# Nanobody mutations against a Chitinophaga saposin B-type domain-containing protein

The target is a saposin B-type domain-containing protein from Chitinophaga, possibly a single domain of it.

Target sequence: MEITFHILLHLKTMDGHENFGKFCMGHDREAAESIFHQLKGNSNVTDQCGLCLEFIEMHDNLPYNIRLMSCTLDQLAENVKIITKETFKRFAV

Starting nanobody, numbered sequentially along the chain: QVQLQESGGGLVQAGGSLRLSCAVSGISASRLALYWYRQAPGKQRELVAIIRQLAPPAYADSAKGRFTISRDNTKNTVYLQMDNLKPEDTAVYYCNADRQGTQYWGQGTQVTVSS

Predicted complex (target, then binder):
């Protein structure tokens, strides 16, 4: 069984929420959760959320431990910078 | 207070169908990731299906093509439609919800599939 962590980007459309991006966060739960906790947004997410991040723990093809955060466009840009910087730190060896 | 209550279990012949219900109180069911688990005697509890807030449902391989998870927001209830039941589906079925790290469990409902 392989456990991987992902952050998915969702946008509300006429047909519901559409996934438009994904960050692969690797296999390290503590590192992936640490990055997600640094991101800017509001954890009180409803189905009215226009722009949302979904943190998931995948066990093979099944999602577990799902967490949601809504954010503004400006916050998304900042969040992408955070994810990218932290990912580079992890692979700088 | 978030509470979950299962119903709809029972005895059914192989090839038959059952619909399990998980009534949600204290919060809109649309705000939860809601899971159906099952546990047969002497076995570990296993995930059967999940309905996510922002994405399509997912199913364990044992459930694909036979089980359907759905949500009725007017009744604040999540369903597990189980078709083409087999004796190996015999288990106690539980609904579980996760709200940002806090877990809620129902009491379980017994499903028994006779051959």
């Amino acid at each position: 069984m392989e456990i991987t962590f992902h952050i998915l980007l969702h946008l509300k459309t006429m047909d519901g929420h559409e996934n438009f991006g994904k960050f692969c966060m690797g296999h390290d739960r503590e590192a992936a959760e640490s990055i997600f906790h640094q991101l800017k947004g509001n954890s009180n997410v409803t189905d009215q959320c226009g722009l949302c991040l979904e943190f998931i723990e995948m066990h093979d093809n099944l999602p577990y431990n799902i967490r949601l955060m809504s954010c503004t466009l400006d916050q998304l840009a900042e969040n992408v910078k955070i994810i990218t910087k932290e990912t580079f730190k992890r692979f700088a060896v | 207070q978030v509470q979950l209550q299962e119903s709809g279990g029972g005895l059914v012949q192989a090839g038959g169908s059952l619909r399990l219900s998980c009534a949600v109180s204290g919060i809109s069911a649309s705000r939860l990731a809601l899971y159906w688990y099952r546990q047969a005697p002497g076995k570990q509890r296993e995930l059967v299906a999940i309905i996510r807030q922002l994405a399509p449902p997912a199913y364990a391989d044992s459930a694909k093509g036979r089980f359907t998870i759905s949500r009725d927001n007017t009744k604040n209830t999540v369903y597990l439609q189980m078709d083409n039941l087999k004796p190996e589906d015999t288990a106690v079925y539980y609904c579980n919800a996760d709200r940002q790290g806090t877990q809620y469990w129902g009491q379980g409902t017994q499903v028994t599939v006779s051959s």

All structures and binding effects here are computed predictions, and none has been measured.

## Round 1: Asp98Asn

Asp98Asn, in the binder's CDR3, comes out about level with the starting design in the prediction. Both the acid and the amide only graze the target's Asn65, so the charge seems to matter little here. The binder's Gln100 loses its hydrogen bonds to the backbone of target Ser43 and Leu68, at no clear cost. The starting sequence remains the working design.

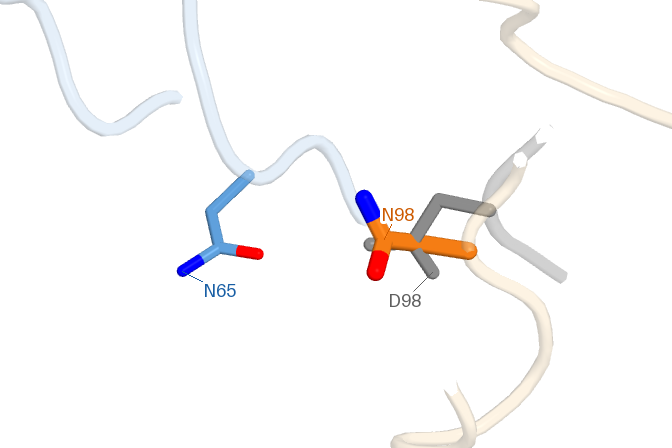
Asp98Asn beside target Asn65, with the old side chain in gray, the new one in orange and the target in blue. Throughout, dashed lines are the polar contacts of just the one model drawn; the discussion ignores those that don't recur across predictions.

## Round 2: Ile50Phe, Arg52Asn, Tyr59Ile

With Ile50Phe, Arg52Asn and Tyr59Ile together in CDR2, the variant comes out far behind in the prediction and has no dependable binding pose. In the working design, Ile50 rests on target Pro63, while Arg52 forms a salt bridge with target Glu54 and lies against Pro63 and Ile66. Tyr59 just brushes target Leu62. Asparagine cannot supply a salt bridge and phenylalanine may crowd the proline, but the effects cannot be separated. None is kept.

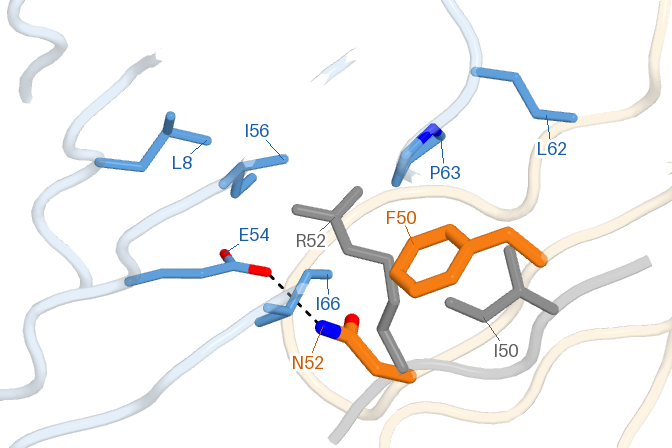
Arg52Asn and Ile50Phe near target Glu54, Leu62, Pro63 and Ile66.

## Round 3: Tyr35Glu, Leu54Lys

The prediction puts Tyr35Glu with Leu54Lys far behind, and both are dropped. Tyr35, in CDR1, normally hydrogen bonds to the backbone of target Asn65. Leu54, in CDR2, nestles against target His10, His17, Cys52 and Leu68. The variant cannot be placed reliably, so its contacts are unknown. Plausibly, glutamate cannot replace the tyrosine's hydroxyl, or lysine's charge suits that partly hydrophobic patch poorly.

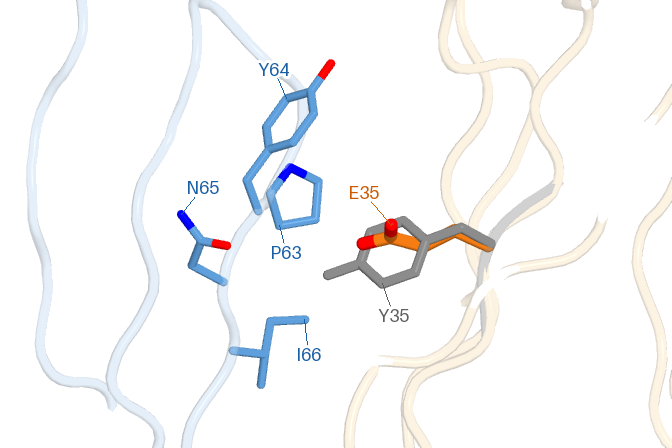
Tyr35Glu near target Pro63, Tyr64, Asn65 and Ile66, with the variant laid onto the earlier design's pose.

## Round 4: Arg52His

On its own, Arg52His comes out far behind in the prediction, with no trustworthy pose. Histidine is shorter than arginine and mostly uncharged at neutral pH. It probably cannot maintain the salt bridge to target Glu54 or the same packing along Pro63 and Ile66. This single mutation points to Arg52 as an anchor, and the arginine stays.

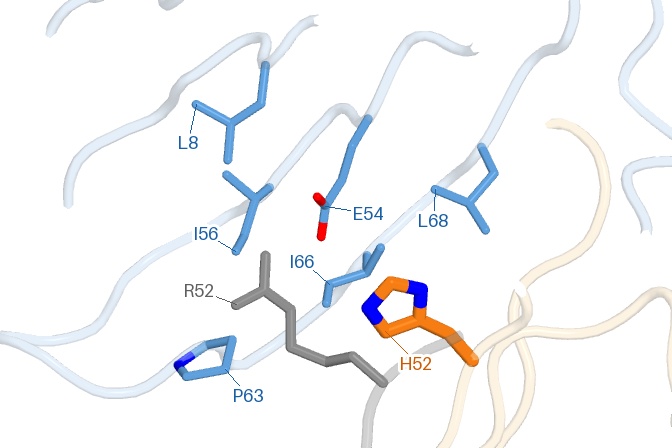
Arg52His among target Leu8, Glu54, Ile56, Pro63 and Ile66.

## Round 5: Ile50Leu

Ile50Leu falls behind in the prediction and is set aside. Isoleucine sits against target Pro63, whereas the leucine variant gives no convincing pose. The two side chains have the same size and similar hydrophobicity, so shape is the likely issue. Branching at the beta carbon, next to the backbone, may fit this spot better.

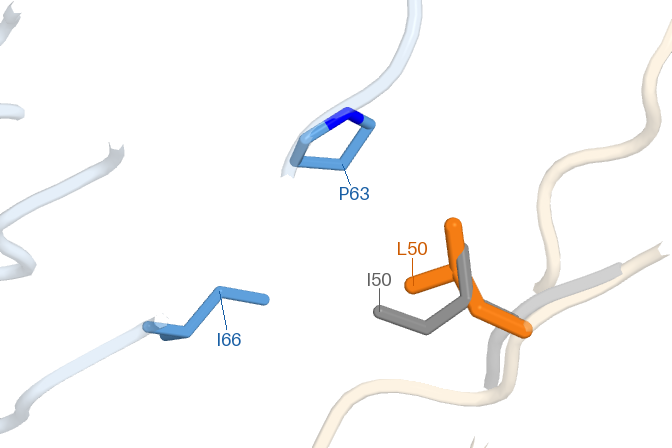
Ile50Leu next to target Pro63 and Ile66.

## Round 6: Asp98Glu

Asp98Glu finishes roughly even in the prediction. The longer glutamate settles against target Asn65, which aspartate hardly reaches, but the added contact brings no clear gain. Position 98 looks tolerant of these polar side chains, and the working design is unchanged.

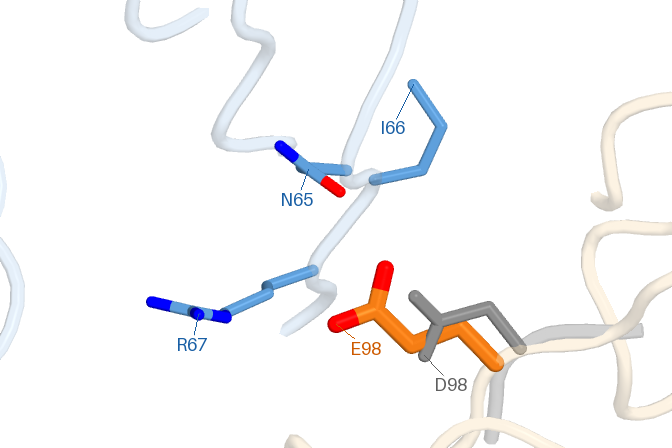
Asp98Glu near target Asn65, Ile66 and Arg67.

## Round 7: Gln53Leu, Leu54Phe, Asp98Asn

The combination of Gln53Leu, Leu54Phe and Asp98Asn comes out ahead in the prediction and becomes the working design. Leu53 keeps the glutamine's contact with target Leu68 and adds Thr46. Phe54 retains target His10, His17, Cys52 and Leu68 and extends to Val45 and Cys49. Asn98 now skims target Ile66 and Arg67.

CDR1 gains too. The binder's Ser30 makes a backbone-to-backbone hydrogen bond with target Asp47, Arg31 leans on target Thr46, and Tyr35 bonds to the backbone of target Ile66. Gln100 loses its bonds to the backbone of target Ser43 and Leu68. Since Asp98Asn alone was neutral, fuller hydrophobic packing by CDR2 is the likelier explanation, though neither CDR2 mutation is tested alone.

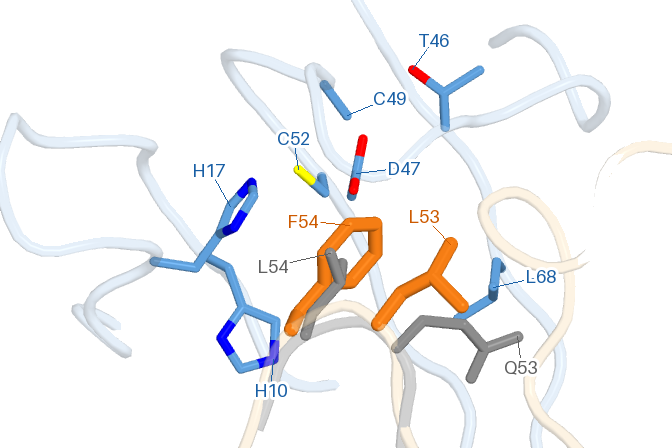
Leu54Phe and Gln53Leu against target His10, His17, Thr46, Cys49, Cys52 and Leu68.

## Round 8: Thr102Val

Thr102Val leaves the prediction about where it was. Neither side chain at this CDR3 position makes lasting contact with the target, so trading a hydroxyl for a methyl presumably has little to act on. The working design keeps Thr102.

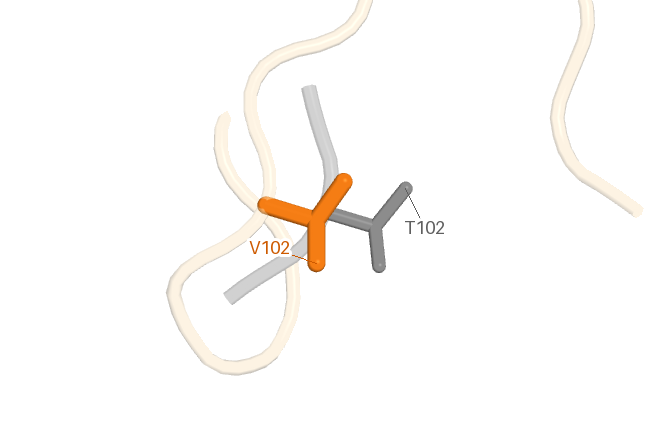
Thr102Val, with no target residue close enough to be drawn.

## Round 9: Ala58Lys

Ala58Lys, in CDR2, comes out behind in the prediction. Both alanine and lysine lie against target Pro63, so no lost contact explains the result. A long, charged side chain may simply be less comfortable beside the proline ring than a methyl group. Ala58 stays.

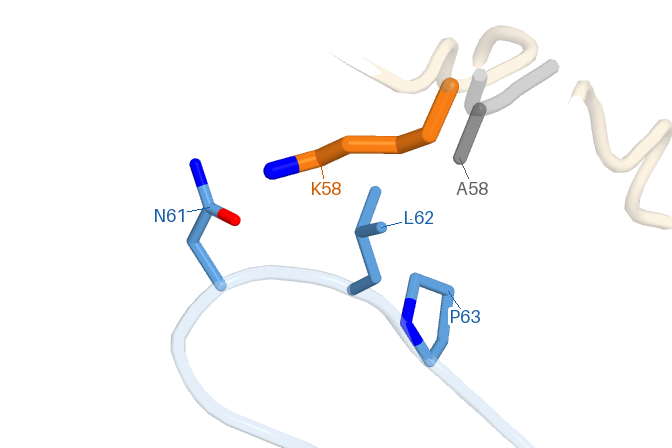
Ala58Lys beside target Asn61, Leu62 and Pro63.

## Round 10: Ala33Trp, Phe54Thr, Gln100Tyr

Combining Ala33Trp, Phe54Thr and Gln100Tyr puts the variant far behind in the prediction, without a reliable pose. In the working design, Ala33 touches target Ile66, Phe54 covers the target's histidine and cysteine patch, and Gln100 hydrogen bonds to target Ser43 and Asn44. Tryptophan may be too bulky, threonine too small, or tyrosine a poor substitute for the amide. Any could contribute, and all are discarded.

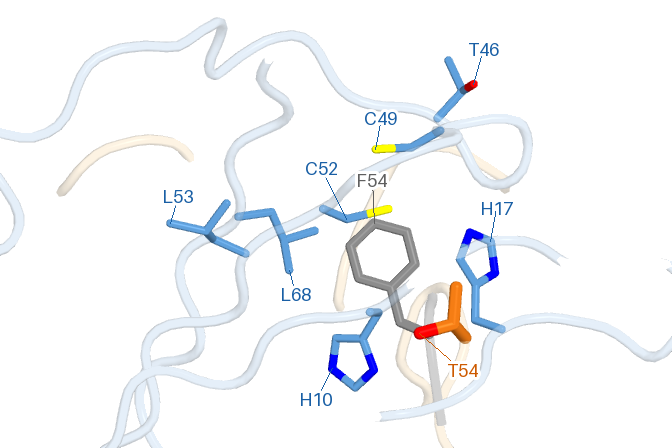
Phe54Thr near target His10, His17, Cys49, Cys52 and Leu68, with the variant laid onto the earlier design's pose.

## Round 11: Gln100Phe

In the prediction, Gln100Phe lands behind the working design. Phenylalanine still reaches target Ser43 and Asn44, but only rests against them where glutamine made hydrogen bonds. This polar loop appears to prefer a bonding partner to an aromatic surface, so Gln100 is retained.

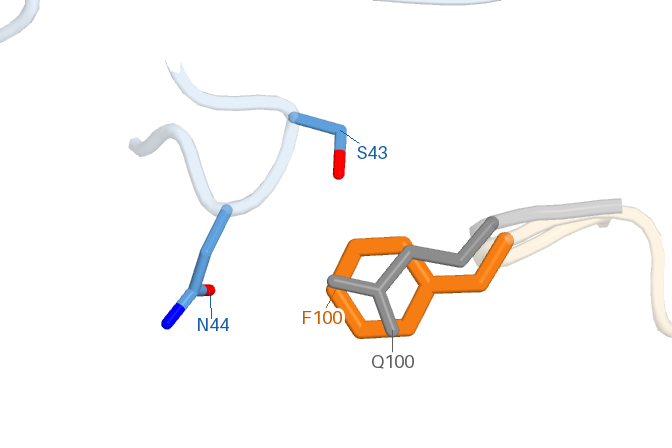
Gln100Phe beside target Ser43 and Asn44.

## Round 12: Ile50Met, Leu53Ser

Ile50Met paired with Leu53Ser comes out far behind in the prediction, and no dependable pose emerges. Ile50 had been packing against target Pro63 and Ile66, and Leu53 against target Thr46 and Leu68. Methionine lacks the beta branch, while serine offers little nonpolar surface. Either could explain the loss, and neither is carried forward.

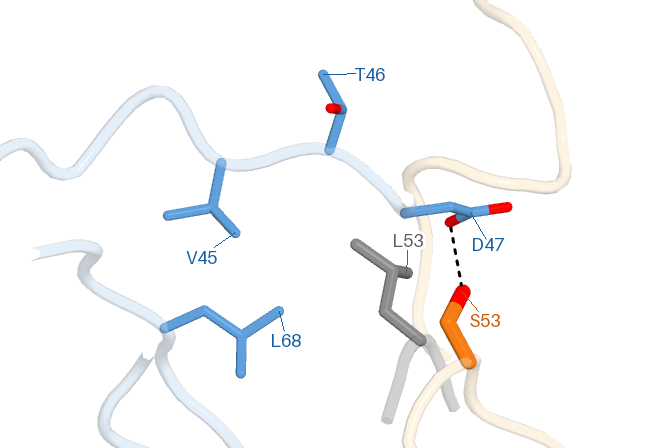
Leu53Ser near target Val45, Thr46, Asp47 and Leu68.

## Round 13: Ala33Val

Ala33Val comes out ahead in the prediction and joins the working design. Alanine at this CDR1 position reaches only target Ile66, whereas valine also meets Leu68. The extra methyl groups probably fill a small hydrophobic gap between those side chains. As the only mutation in this round, valine can take the credit.

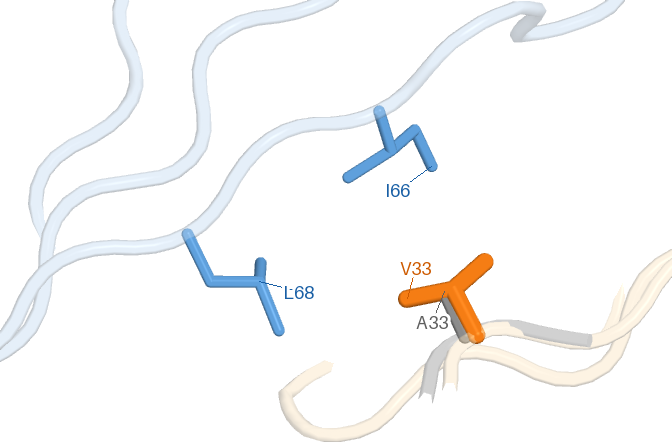
Ala33Val against target Ile66 and Leu68.

## Round 14: Arg52His, Phe54Thr

Arg52His with Phe54Thr ends up far behind in the prediction and cannot be positioned with confidence. The pair removes the arginine that bridges to target Glu54 and the ring that covers target His10, His17, Cys49, Cys52 and Leu68. Arg52His was already very costly alone, so this says little about threonine itself. The working design stands.

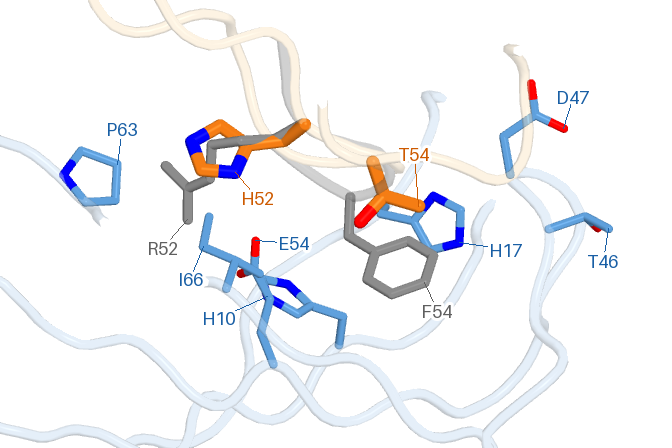
Phe54Thr and Arg52His near target His10, His17, Glu54, Pro63 and Ile66, with the variant laid onto the earlier design's pose.

## Round 15: Val33Ile, Tyr35Phe

Together, Val33Ile and Tyr35Phe come out far behind in the prediction. Ile33 touches target Ile66 and Leu68 just as valine does. Phe35 still lies against target Tyr64 but, lacking a hydroxyl, loses the hydrogen bonds to the backbone of Asn65 and Ile66. Those bonds are the most evident loss, although crowding by isoleucine cannot be excluded. Val33 and Tyr35 both stay.

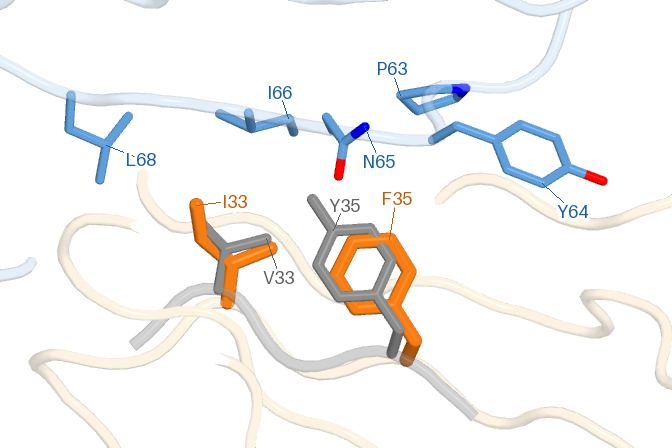
Tyr35Phe and Val33Ile alongside target Tyr64, Asn65, Ile66 and Leu68.

## Round 16: Ile50Val, Gly101Val

The prediction places Ile50Val with Gly101Val ahead, and both enter the working design. Val50 preserves the contact with target Pro63 using a smaller side chain that is still beta-branched. Val101, like the glycine before it, only skims target Arg67.

The gains appear elsewhere in CDR3. Asn98 hydrogen bonds to the backbone of target Ile66, while Gln100 rests on target Ser43 and bonds to the backbone of Leu68. Replacing glycine may steady the loop, or the smaller Val50 may let the binder sit closer, but this round cannot distinguish the two.

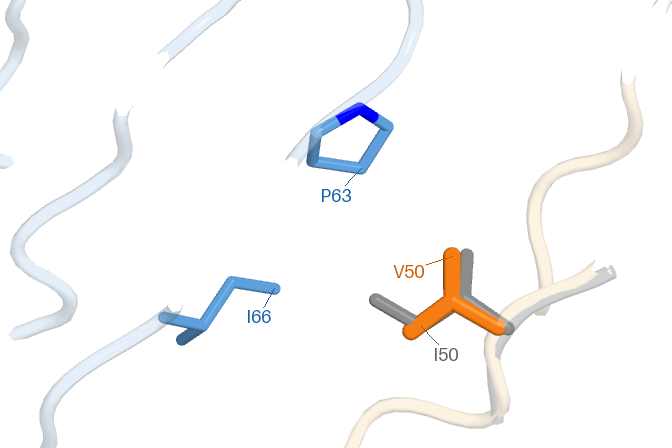
Ile50Val next to target Pro63 and Ile66.

## Round 17: Tyr35His, Phe54Leu

Tyr35His plus Phe54Leu comes out far behind in the prediction. His35 still touches target Tyr64, but its hydrogen bonds go to the backbone of Pro63 and Tyr64 instead of Asn65 and Ile66. Leu54 keeps target His10, His17, Cys52 and Leu68 while losing Cys49 and Glu54, and the binder's Val33 slips off Leu68. The shorter side chains seem to seat the binder less well, though the blame cannot be divided. Neither is kept.

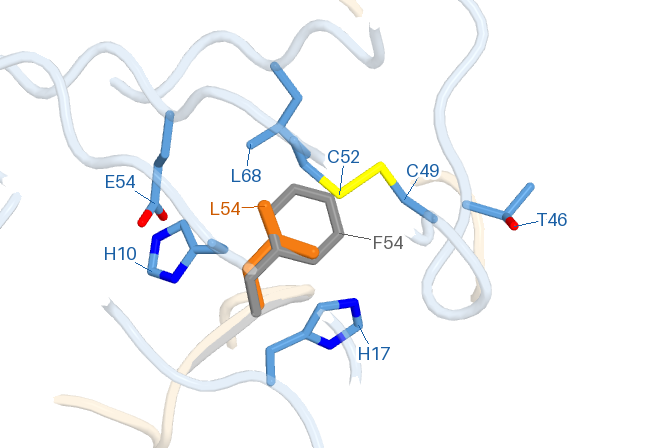
Phe54Leu among target His10, His17, Cys49, Cys52, Glu54 and Leu68.

## What this target wants from a binder

The best design is the one from round 16, carrying Ala33Val, Ile50Val, Gln53Leu, Leu54Phe, Asp98Asn and Gly101Val. It comes out far ahead of the start in the prediction, with a confidently modelled interface.

Final sequence: QVQLQESGGGLVQAGGSLRLSCAVSGISASRLVLYWYRQAPGKQRELVAVIRLFAPPAYADSAKGRFTISRDNTKNTVYLQMDNLKPEDTAVYYCNANRQVTQYWGQGTQVTVSS

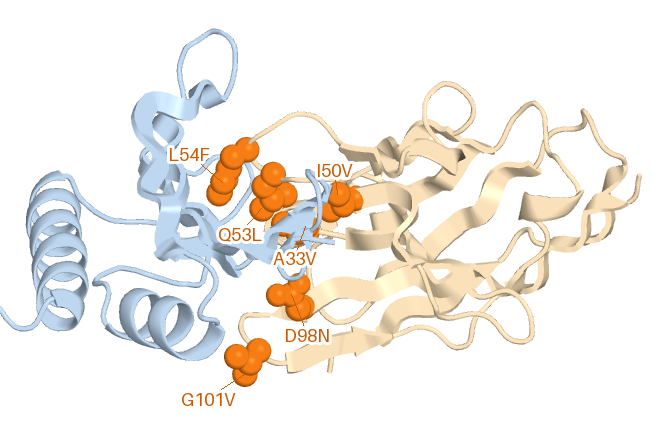
The final complex, with the target in pale blue, the binder in pale orange and the side chains that differ from the start as orange spheres.

The predictions favor a binder that follows the target from Leu62 to Leu68 with closely fitted side chains. Valine at binder position 33 meets Ile66 and Leu68, while a compact, beta-branched residue at 50 and alanine at 58 suit Pro63. Framework residues Tyr37 and Leu47 pack on target Tyr64, though neither was varied.

Two polar anchors are also favored: Arg52, for its salt bridge to target Glu54, and Tyr35, whose hydroxyl can reach the backbone of target Asn65 and Ile66. Every variant replacing either comes out far behind in the prediction, although only Arg52 was changed alone.

In CDR2, the predictions favor Leu53 and Phe54 as a pair, covering target Thr46, Leu68 and the histidine and cysteine patch. In CDR3 they favor glutamine at 100, hydrogen bonding near target Ser43 and Leu68, with Asn98, Arg99 and Gln103 bonding to target Ile66, Asn44 and Asn65 respectively. Positions 98 and 102 tolerate the conservative swaps tried.

The clearest things to avoid, going by the predictions, are histidine at 52, leucine at 50, lysine at 58 and phenylalanine at 100. Larger residues than valine at 33, serine at 53, and small or charged residues at 54 also look unfavorable, but that evidence comes only from combined mutations.